The site on this HEPN domain-containing protein from Pseudomonadota poses a mixed chemical problem. Its helices and loops set exposed hydrophobic side chains among amides and charges of both signs, so a binder has to cover greasy surface while compensating the polar groups it takes out of water.

Target sequence: MKSNSLDNLVKIGQLKKESFSQDEFNGLVSSGKARLKDAEIDSLSPESRFDLAYNAAHALALAALRKCGYRSTHRYIVFQVLQQTTGLGPEIGRILSKCHDQRNLAEYEGHLEVNDQLLKELLLASKTLLKKVSS

Starting minibinder, 94 residues: MKESIAERMEKAKKKYGKGSKEYVEALIKETLELAKNEDATKKEFLILFIFINEAIFDADEDLVISLISYLDELKKEKKHSKKGYELLDFVLNN

Computed backbone of the complex, before any changes:
Amino acid sequence: MKSNSLDNLVKIGQLKKESFSQDEFNGLVSSGKARLKDAEIDSLSPESRFDLAYNAAHALALAALRKCGYRSTHRYIVFQVLQQTTGLGPEIGRILSKCHDQRNLAEYEGHLEVNDQLLKELLLASKTLLKKVSS
Amino acid sequence: MKESIAERMEKAKKKYGKGSKEYVEALIKETLELAKNEDATKKEFLILFIFINEAIFDADEDLVISLISYLDELKKEKKHSKKGYELLDFVLNN
């Protein structure tokens, strides 16, 4: 999506403009960093590590959106706009959106079947996002 | 056996090309049909939304805005069953 896509999403009700809050941003980054640190604990189940890393990524993606002066109205959109909010390549948003979809499917099926490769990609994407938003 | 949403969308992707206007139009049609279907399941909506989310990264911005705008307008237009509305709202907000 091009850099002007955020305002287009506001026009169709997928985002709302909201001024930056340093305290909120700091809280989101701190929460994401703590969850990502916990997701690195090898003794946790893959499902627990996935859940922690996914929620870390969501908090960090939301922080990036908030820093740009927008608030999402829907959970999925924060990953779709990551290239616009962070300048990261589109592959980061693709991986995180895939993880979002798998999380929702797991909620329906009552268990999360964690592919080892997907967990690795999620952890890498989340670390990349943490580095970017912590700059 | 009836063809699944996943099978239909994979066929459409092969036929039209991912990110094409025709593929996005097929997604929109499937969403409308599913939203009207009183027997639609949460799994069917979740699977369809996987294809929708993927298409947002594959299609040009104009098509992406059209797709996302249609999802919002579908909810407003009351052309869905009560169950279809609840399921559509679930996939957008979770």
């Amino acid at each position: 999506m091009k850099s002007n896509s955020l305002d287009n999403l506001v026009k169709i009700g997928q985002l709302k403009k909201e001024s930056f809050s340093q305290d909120e941003f700091n809280g989101l980054v701190s929460s994401g960093k703590a969850r990502l640190k916990d997701a690195e604990i090898d003794s946790l189940s893959p499902e627990s590590r996935f859940d922690l890393a996914y929620n870390a990524a969501h908090a960090l993606a939301l922080a990036a959106l908030r820093k740009c002066g927008y608030r999402s109205t829907h959970r999925y959109i924060v990953f779709q706009v990551l290239q616009q909010t962070t300048g990261l390549g589109p592959e980061i948003g693709r991986i995180l959106s895939k993880c979002h979809d798998q999380r929702n499917l797991a909620e329906y099926e009552g268990h999360l079947e964690v592919n080892d490769q997907l967990l690795k990609e999620l952890l890498l994407a989340s670390k990349t996002l943490l580095k970017k938003v912590s700059s | 056996m009836k063809e699944s949403i996943a099978e239909r969308m994979e066929k459409a992707k092969k036929k039209y090309g991912k990110g094409s206007k025709e593929y996005v139009e097929a997604l929109i049609k499937e969403t409308l049909e599913l939203a009207k279907n009183e027997d639609a399941t949460k799994k069917e909506f979740l699977i369809l939304f996987i294809f929708i989310n993927e298409a947002i990264f594959d299609a040009d911005e104009d098509l992406v805005i059209s797709l996302i705008s249609y999802l919002d307008e579908l909810k407003k237009e009351k052309k869905h069953s009560k169950k279809g509305y609840e399921l559509l709202d679930f996939v957008l907000n979770n």

All structures and binding outcomes here are computed predictions, not measurements.

At the outset, binder helix 3 runs across the target from Y108 and E109, past D101, to Q80 and R94. Helix 4 lies against target N8, I12 and Q14, and the end of helix 5 reaches target H74 and Y76. Each round makes replacements in the template, meaning the best binder so far.

## Round 1: positions 69 and 94

Against the target, the S69→N/N94→Q form is predicted to perform worse than the template. Position 69 still rests on target I12, but the terminal glutamine shifts its backbone hydrogen bonding from target R103 and N104 to H100. Binder F57 also loses its backbone bond to target R94. Neither replacement can be blamed alone.

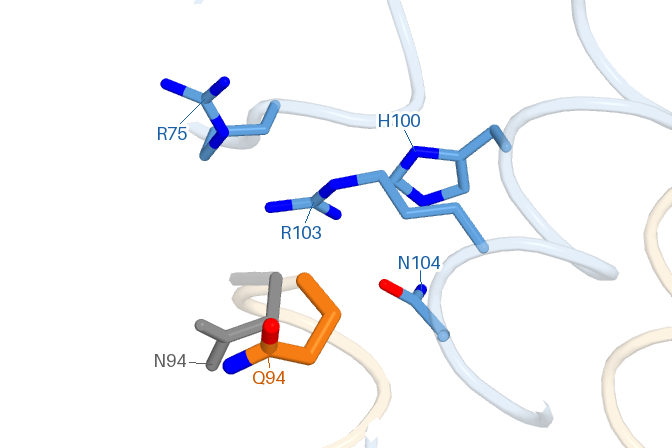
N94→Q, with the old side chain gray, the new one orange, and target R75, H100, R103 and N104 blue. Throughout, dashed lines are the polar contacts of just the one model drawn; only those that persist from model to model count as bonds in the text.

## Round 2: position 93

What N93→T does, basically, is boost predicted binding. Asparagine at the end of helix 5 hydrogen-bonds to target H74, whereas threonine only grazes T73, H74 and R75. The contacts do not explain the gain. T93 joins the template.

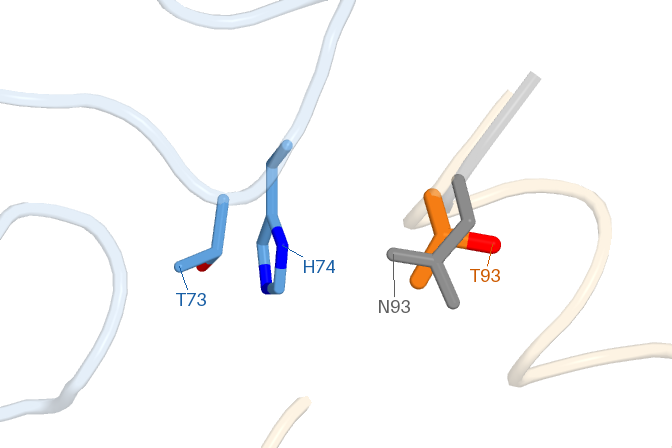
N93→T beside target T73 and H74.

## Round 3: positions 54 and 58

There is reason to expect that E54→I/D58→N makes binding much weaker. In the template's helix 3, D58 forms a salt bridge with target R94 and E54 brushes it. The variant cannot be placed reliably, plausibly because the arginine needs negative charge nearby.

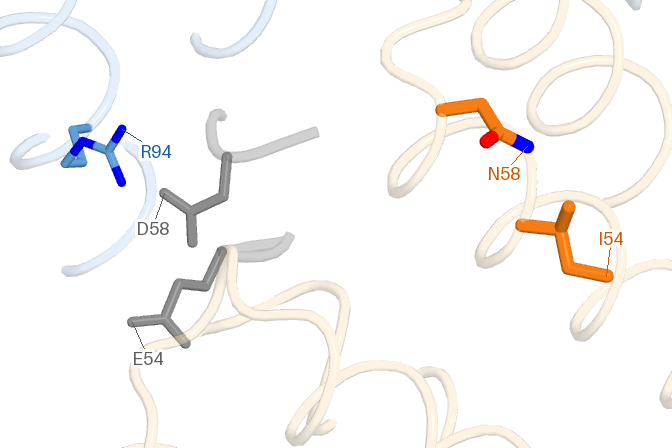
E54→I/D58→N near target R94, with the variant laid onto the earlier design's pose.

## Round 4: positions 9 and 49

The M9→L/F49→K variant is a stronger predicted binder than the template. Position 9, in helix 1, makes no lasting target contact either way. In helix 3, phenylalanine lies against target Y76, which lysine only skims. Binder F57 gains a backbone bond to target M1 and binder T93 settles against target H74, although binder N53 and N94 lose some contacts. The binder may be reseating itself, through either replacement. Both are carried forward.

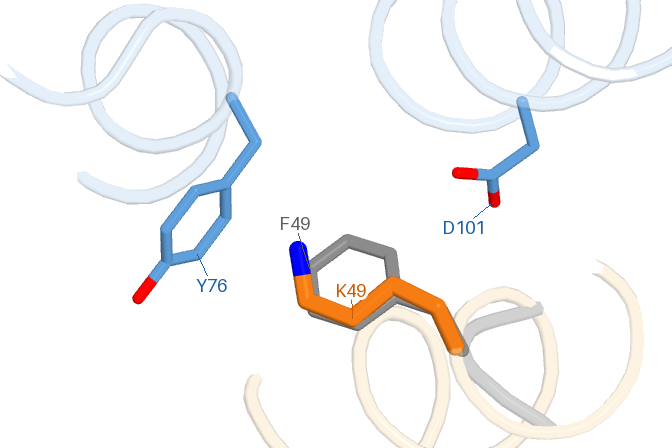
F49→K with target Y76 and D101.

## Round 5: position 57

The F57→L form performs worse than the template in the prediction. The helix 3 phenylalanine spreads over target Q80, G93, R94 and S97, with backbone bonds to M1 and R94. Leucine retains only the packing against Q80 and R94, so it is probably too small to cover this patch.

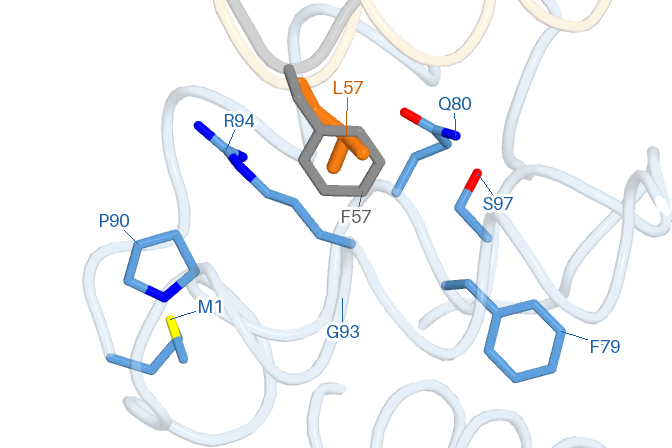
F57→L among target M1, Q80, G93, R94 and S97.

## Round 6: positions 61 and 72

What E61→H/D72→Y does is sharply reduce predicted binding. In helix 4, E61 hydrogen-bonds to target N8, and D72 to target Q14. Histidine instead leans on target K2 and S5, and tyrosine on I12 and G13. Backbone pairing with target M1 also disappears. The new packing seems a poor exchange for those hydrogen bonds.

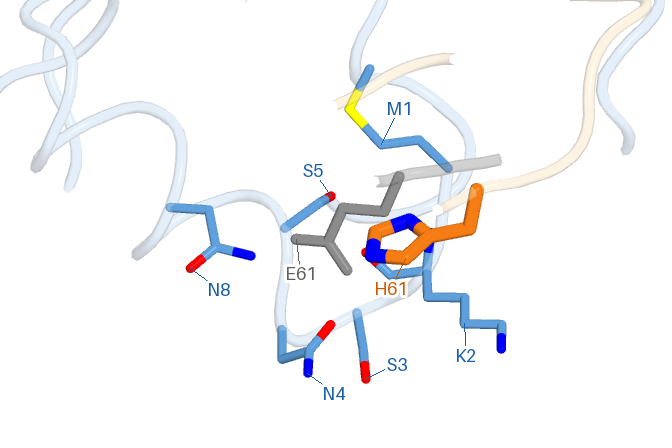
E61→H beside target residues M1 to S5 and N8.

## Round 7: positions 54 and 65

We can expect E54→Y/I65→W to make binding far weaker. Binder E54 sits at the edge of target R94, while I65 fits against target N8 and I12. No dependable complex emerges for the variant. Tryptophan may crowd helix 4, but the lost acid could matter too.

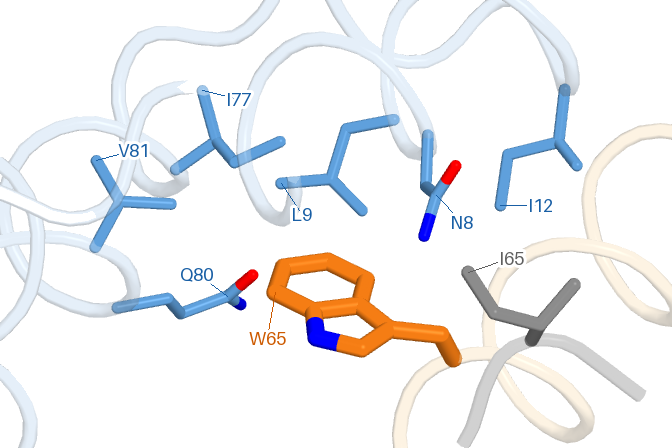
I65→W with target N8, L9, I12, I77, Q80 and V81.

## Round 8: positions 57 and 59

The F57→I/A59→K variant is modelled as a much weaker binder than the template. It removes the ring covering target G93 and R94 and puts a positive charge in the loop whose backbone pairs with target K2. Either could hurt, but its placement is too uncertain to say.

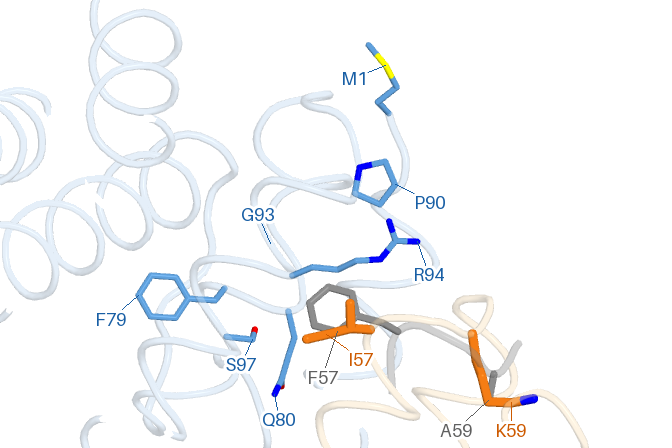
F57→I/A59→K with target M1, Q80, G93 and R94.

## Round 9: positions 53 and 65

The N53→H/I65→V form is predicted to perform far worse than the template. Histidine in helix 3 keeps asparagine's hydrogen bond to target D101 and presses against Y76, but lacks the backbone bond to Q80. The shorter valine holds target I12 and lets go of N8, and binder V64 leaves target M1. This round cannot apportion the damage.

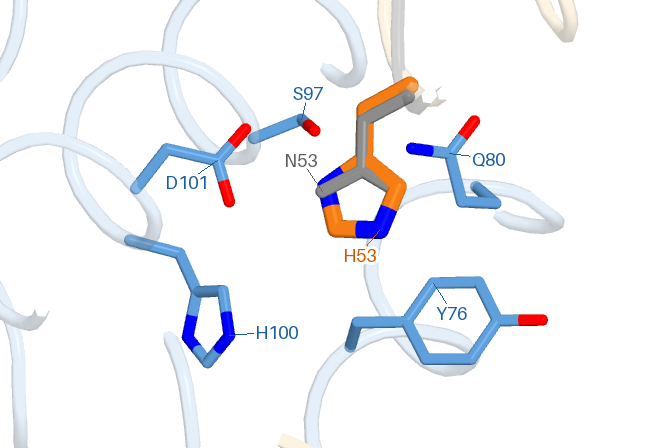
N53→H among target Y76, Q80, S97, H100 and D101.

## Round 10: position 53

Basically, N53→K cuts predicted binding severely. Lysine might seem a natural partner for target D101, yet the variant finds no convincing position. The compact, neutral asparagine links target Q80 and D101, and a long charged chain probably fits that space badly.

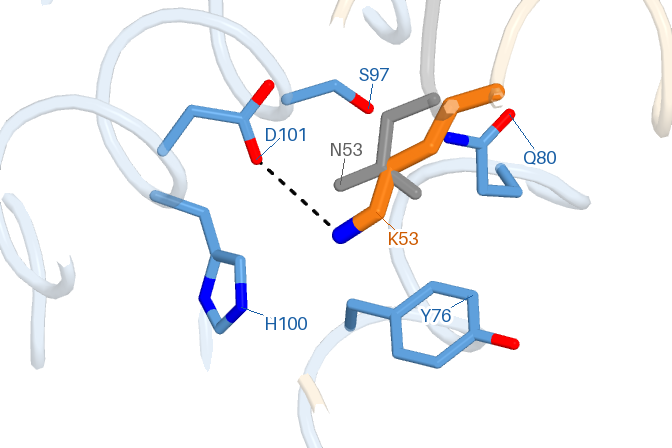
N53→K among target Y76, Q80 and D101.

## Round 11: positions 49 and 57

There is reason to expect much weaker binding from K49→Q/F57→Y. Glutamine trades a glancing contact with target Y76 for a hydrogen bond to N104. Tyrosine bonds to the target backbone at F79 and G93, but gives up S97 and the backbone bonds to M1 and R94. Its hydroxyl may displace the ring, though the replacements are not separated.

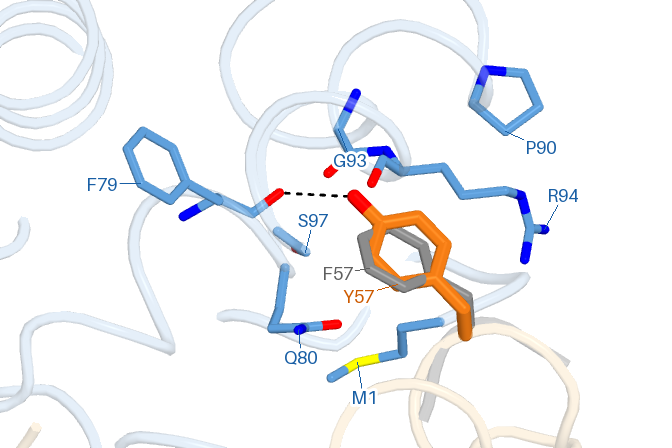
F57→Y with target M1, F79, Q80, G93, R94 and S97.

## Round 12: position 53

The N53→H variant is a far weaker predicted binder than the template. Histidine again contacts target Y76 and D101 without the bond to Q80, and binder F57 loses its pairing with target M1. So histidine suffices for a large loss without round 9's valine. As with lysine, size is a likely problem.

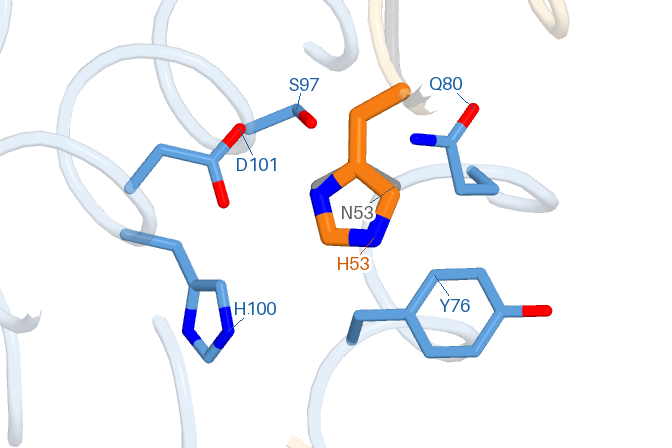
N53→H beside target Y76, Q80 and D101.

## Round 13: positions 61 and 92

Against the target, the E61→Q/L92→I form is computed to perform on a par with the template, which stays unchanged. Glutamine keeps the hydrogen bond to target N8 and adds others to S3 and the S5 backbone. Position 92 swaps faint contact with target H74 and Y76 for a backbone bond to Q14. Hydrogen bonding may matter more than negative charge at position 61.

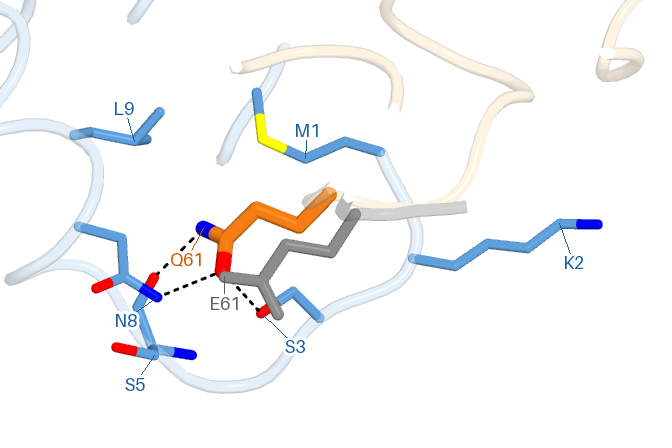
E61→Q with target S3, S5 and N8.

## Round 14: positions 58 and 80

What D58→E/H80→D does is strengthen predicted binding. Glutamate keeps the salt bridge to target R94 while dropping a backbone bond to K2. Binder position 80, in a loop, has no persistent target contact before or after. Longer reach at 58 or a more negative binder could be responsible. Both replacements enter the template.

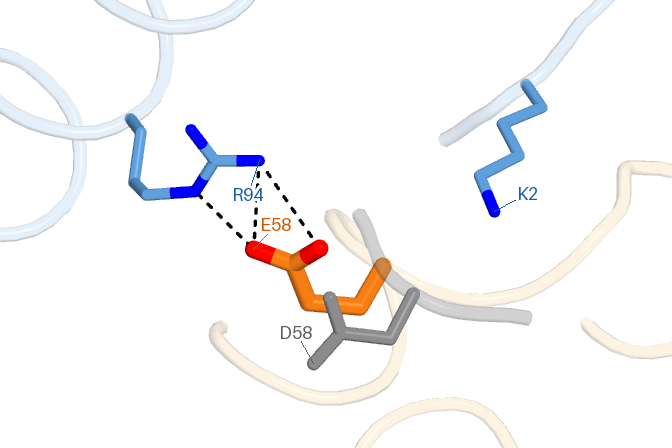
D58→E with target K2 and R94.

## Round 15: positions 61 and 94

We should expect E61→R/N94→Q to make binding much weaker. Binder E61 now hydrogen-bonds to target K2, S3, N4 and N8, and binder N94 makes backbone bonds to target H100 and N104. The variant has no trustworthy bound arrangement. A bulky cation could disrupt the network around 61, but Q94 also features in round 1's loss.

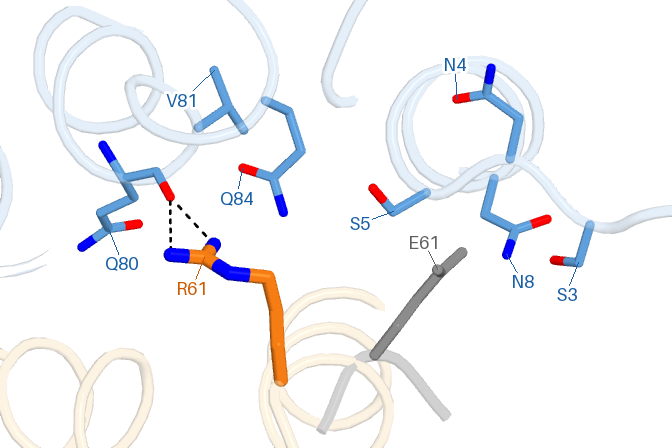
E61→R near target S3, N4, S5 and N8.

## Round 16: positions 58 and 59

The E58→D/A59→G variant is predicted to bind far more weakly than the template. The salt bridge to target R94 survives, but glycine loses alanine's backbone pairing with K2, and the backbone bonds from binder N53 and F57 to target Q80 and M1 go too. Since earlier templates tolerate aspartate, a floppier loop is a plausible but unproven cause.

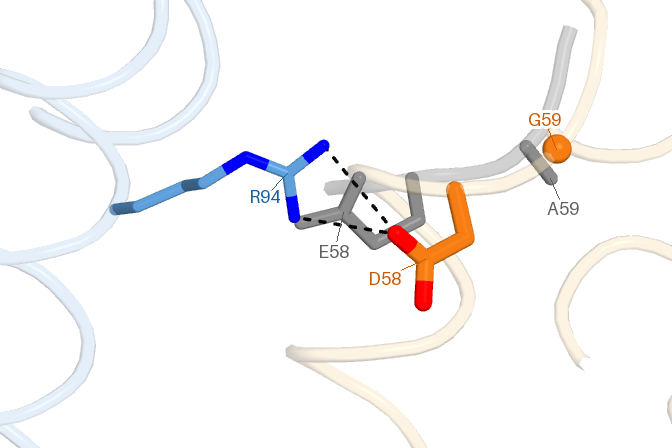
E58→D/A59→G beside target R94.

## Round 17: positions 46 and 68

The L46→E/I68→S form performs far worse than the template in the prediction. Binder L46 covers target N104, L105 and Y108, while binder I68 covers target I12 and Q14. The variant cannot be positioned with confidence, presumably because polar side chains serve one or both greasy patches poorly.

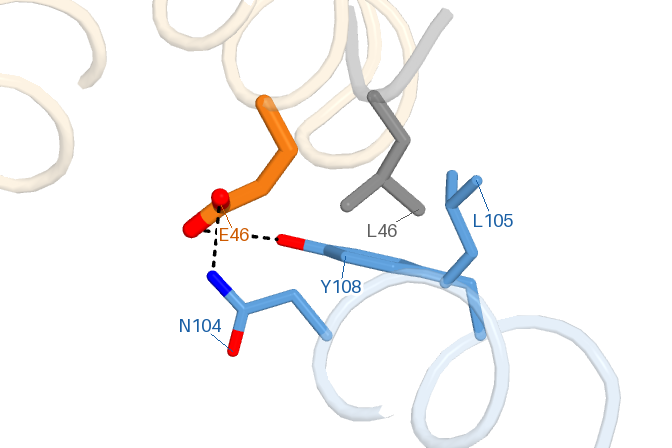
L46→E with target N104, L105 and Y108.

## Round 18: positions 50 and 64

What I50→K/V64→L does is greatly reduce predicted binding. Binder I50 rests against target D101, and binder V64 against target M1. With no reliable complex, there is no evidence that lysine pairs with the aspartate. Burying its charge or enlarging position 64 could each spoil the fit.

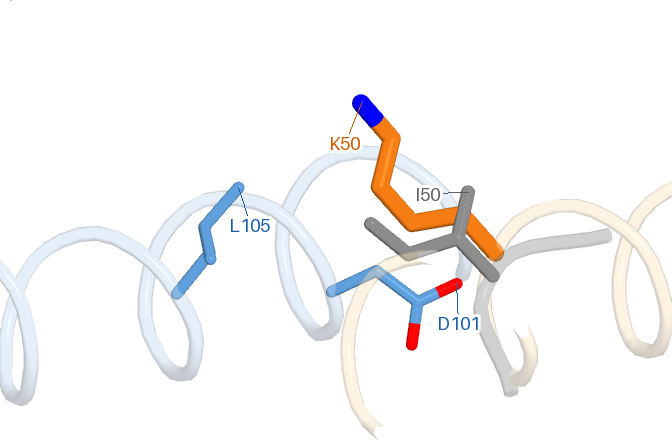
I50→K with target D101 and L105.

## What this target wants

The best design comes from round 14. It carries M9→L/F49→K/D58→E/H80→D/N93→T and is predicted to bind far better than the start, with a confidently modelled interface.

Final sequence: MKESIAERLEKAKKKYGKGSKEYVEALIKETLELAKNEDATKKEFLILKIFINEAIFEADEDLVISLISYLDELKKEKKDSKKGYELLDFVLTN

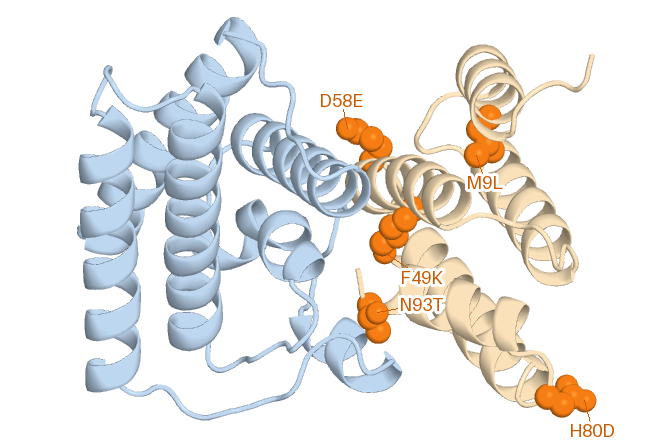
The final complex, with the target pale blue, the binder pale orange, and side chains that differ from the start as orange spheres.

Along binder helix 3, the predictions favor a compact amide at 53 between target Q80 and D101, phenylalanine at 57 over target Q80, P90, G93 and R94, and an acid at 58 facing R94. Positions 53 and 57 have the firmest evidence, since each is tested alone. Binder K42 and K43 meet target Y108, with K43 also bridging to E109, but neither is varied.

Paired replacements suggest keeping moderately sized aliphatic side chains at binder positions 46, 50, 64, 65 and 68, and the acid at 54. They also favor alanine at 59 and glutamate or glutamine at 61 to hold the target's N-terminal segment. An aromatic at 49 appears dispensable.

The predictions argue against bulk at 53, losing the ring at 57, stripping the acids near target R94, and adding lysine simply because target D101 is close. A new hydrogen bond or packing contact is no assurance of better predicted binding, particularly when backbone pairing with target M1 or K2 is lost along the way.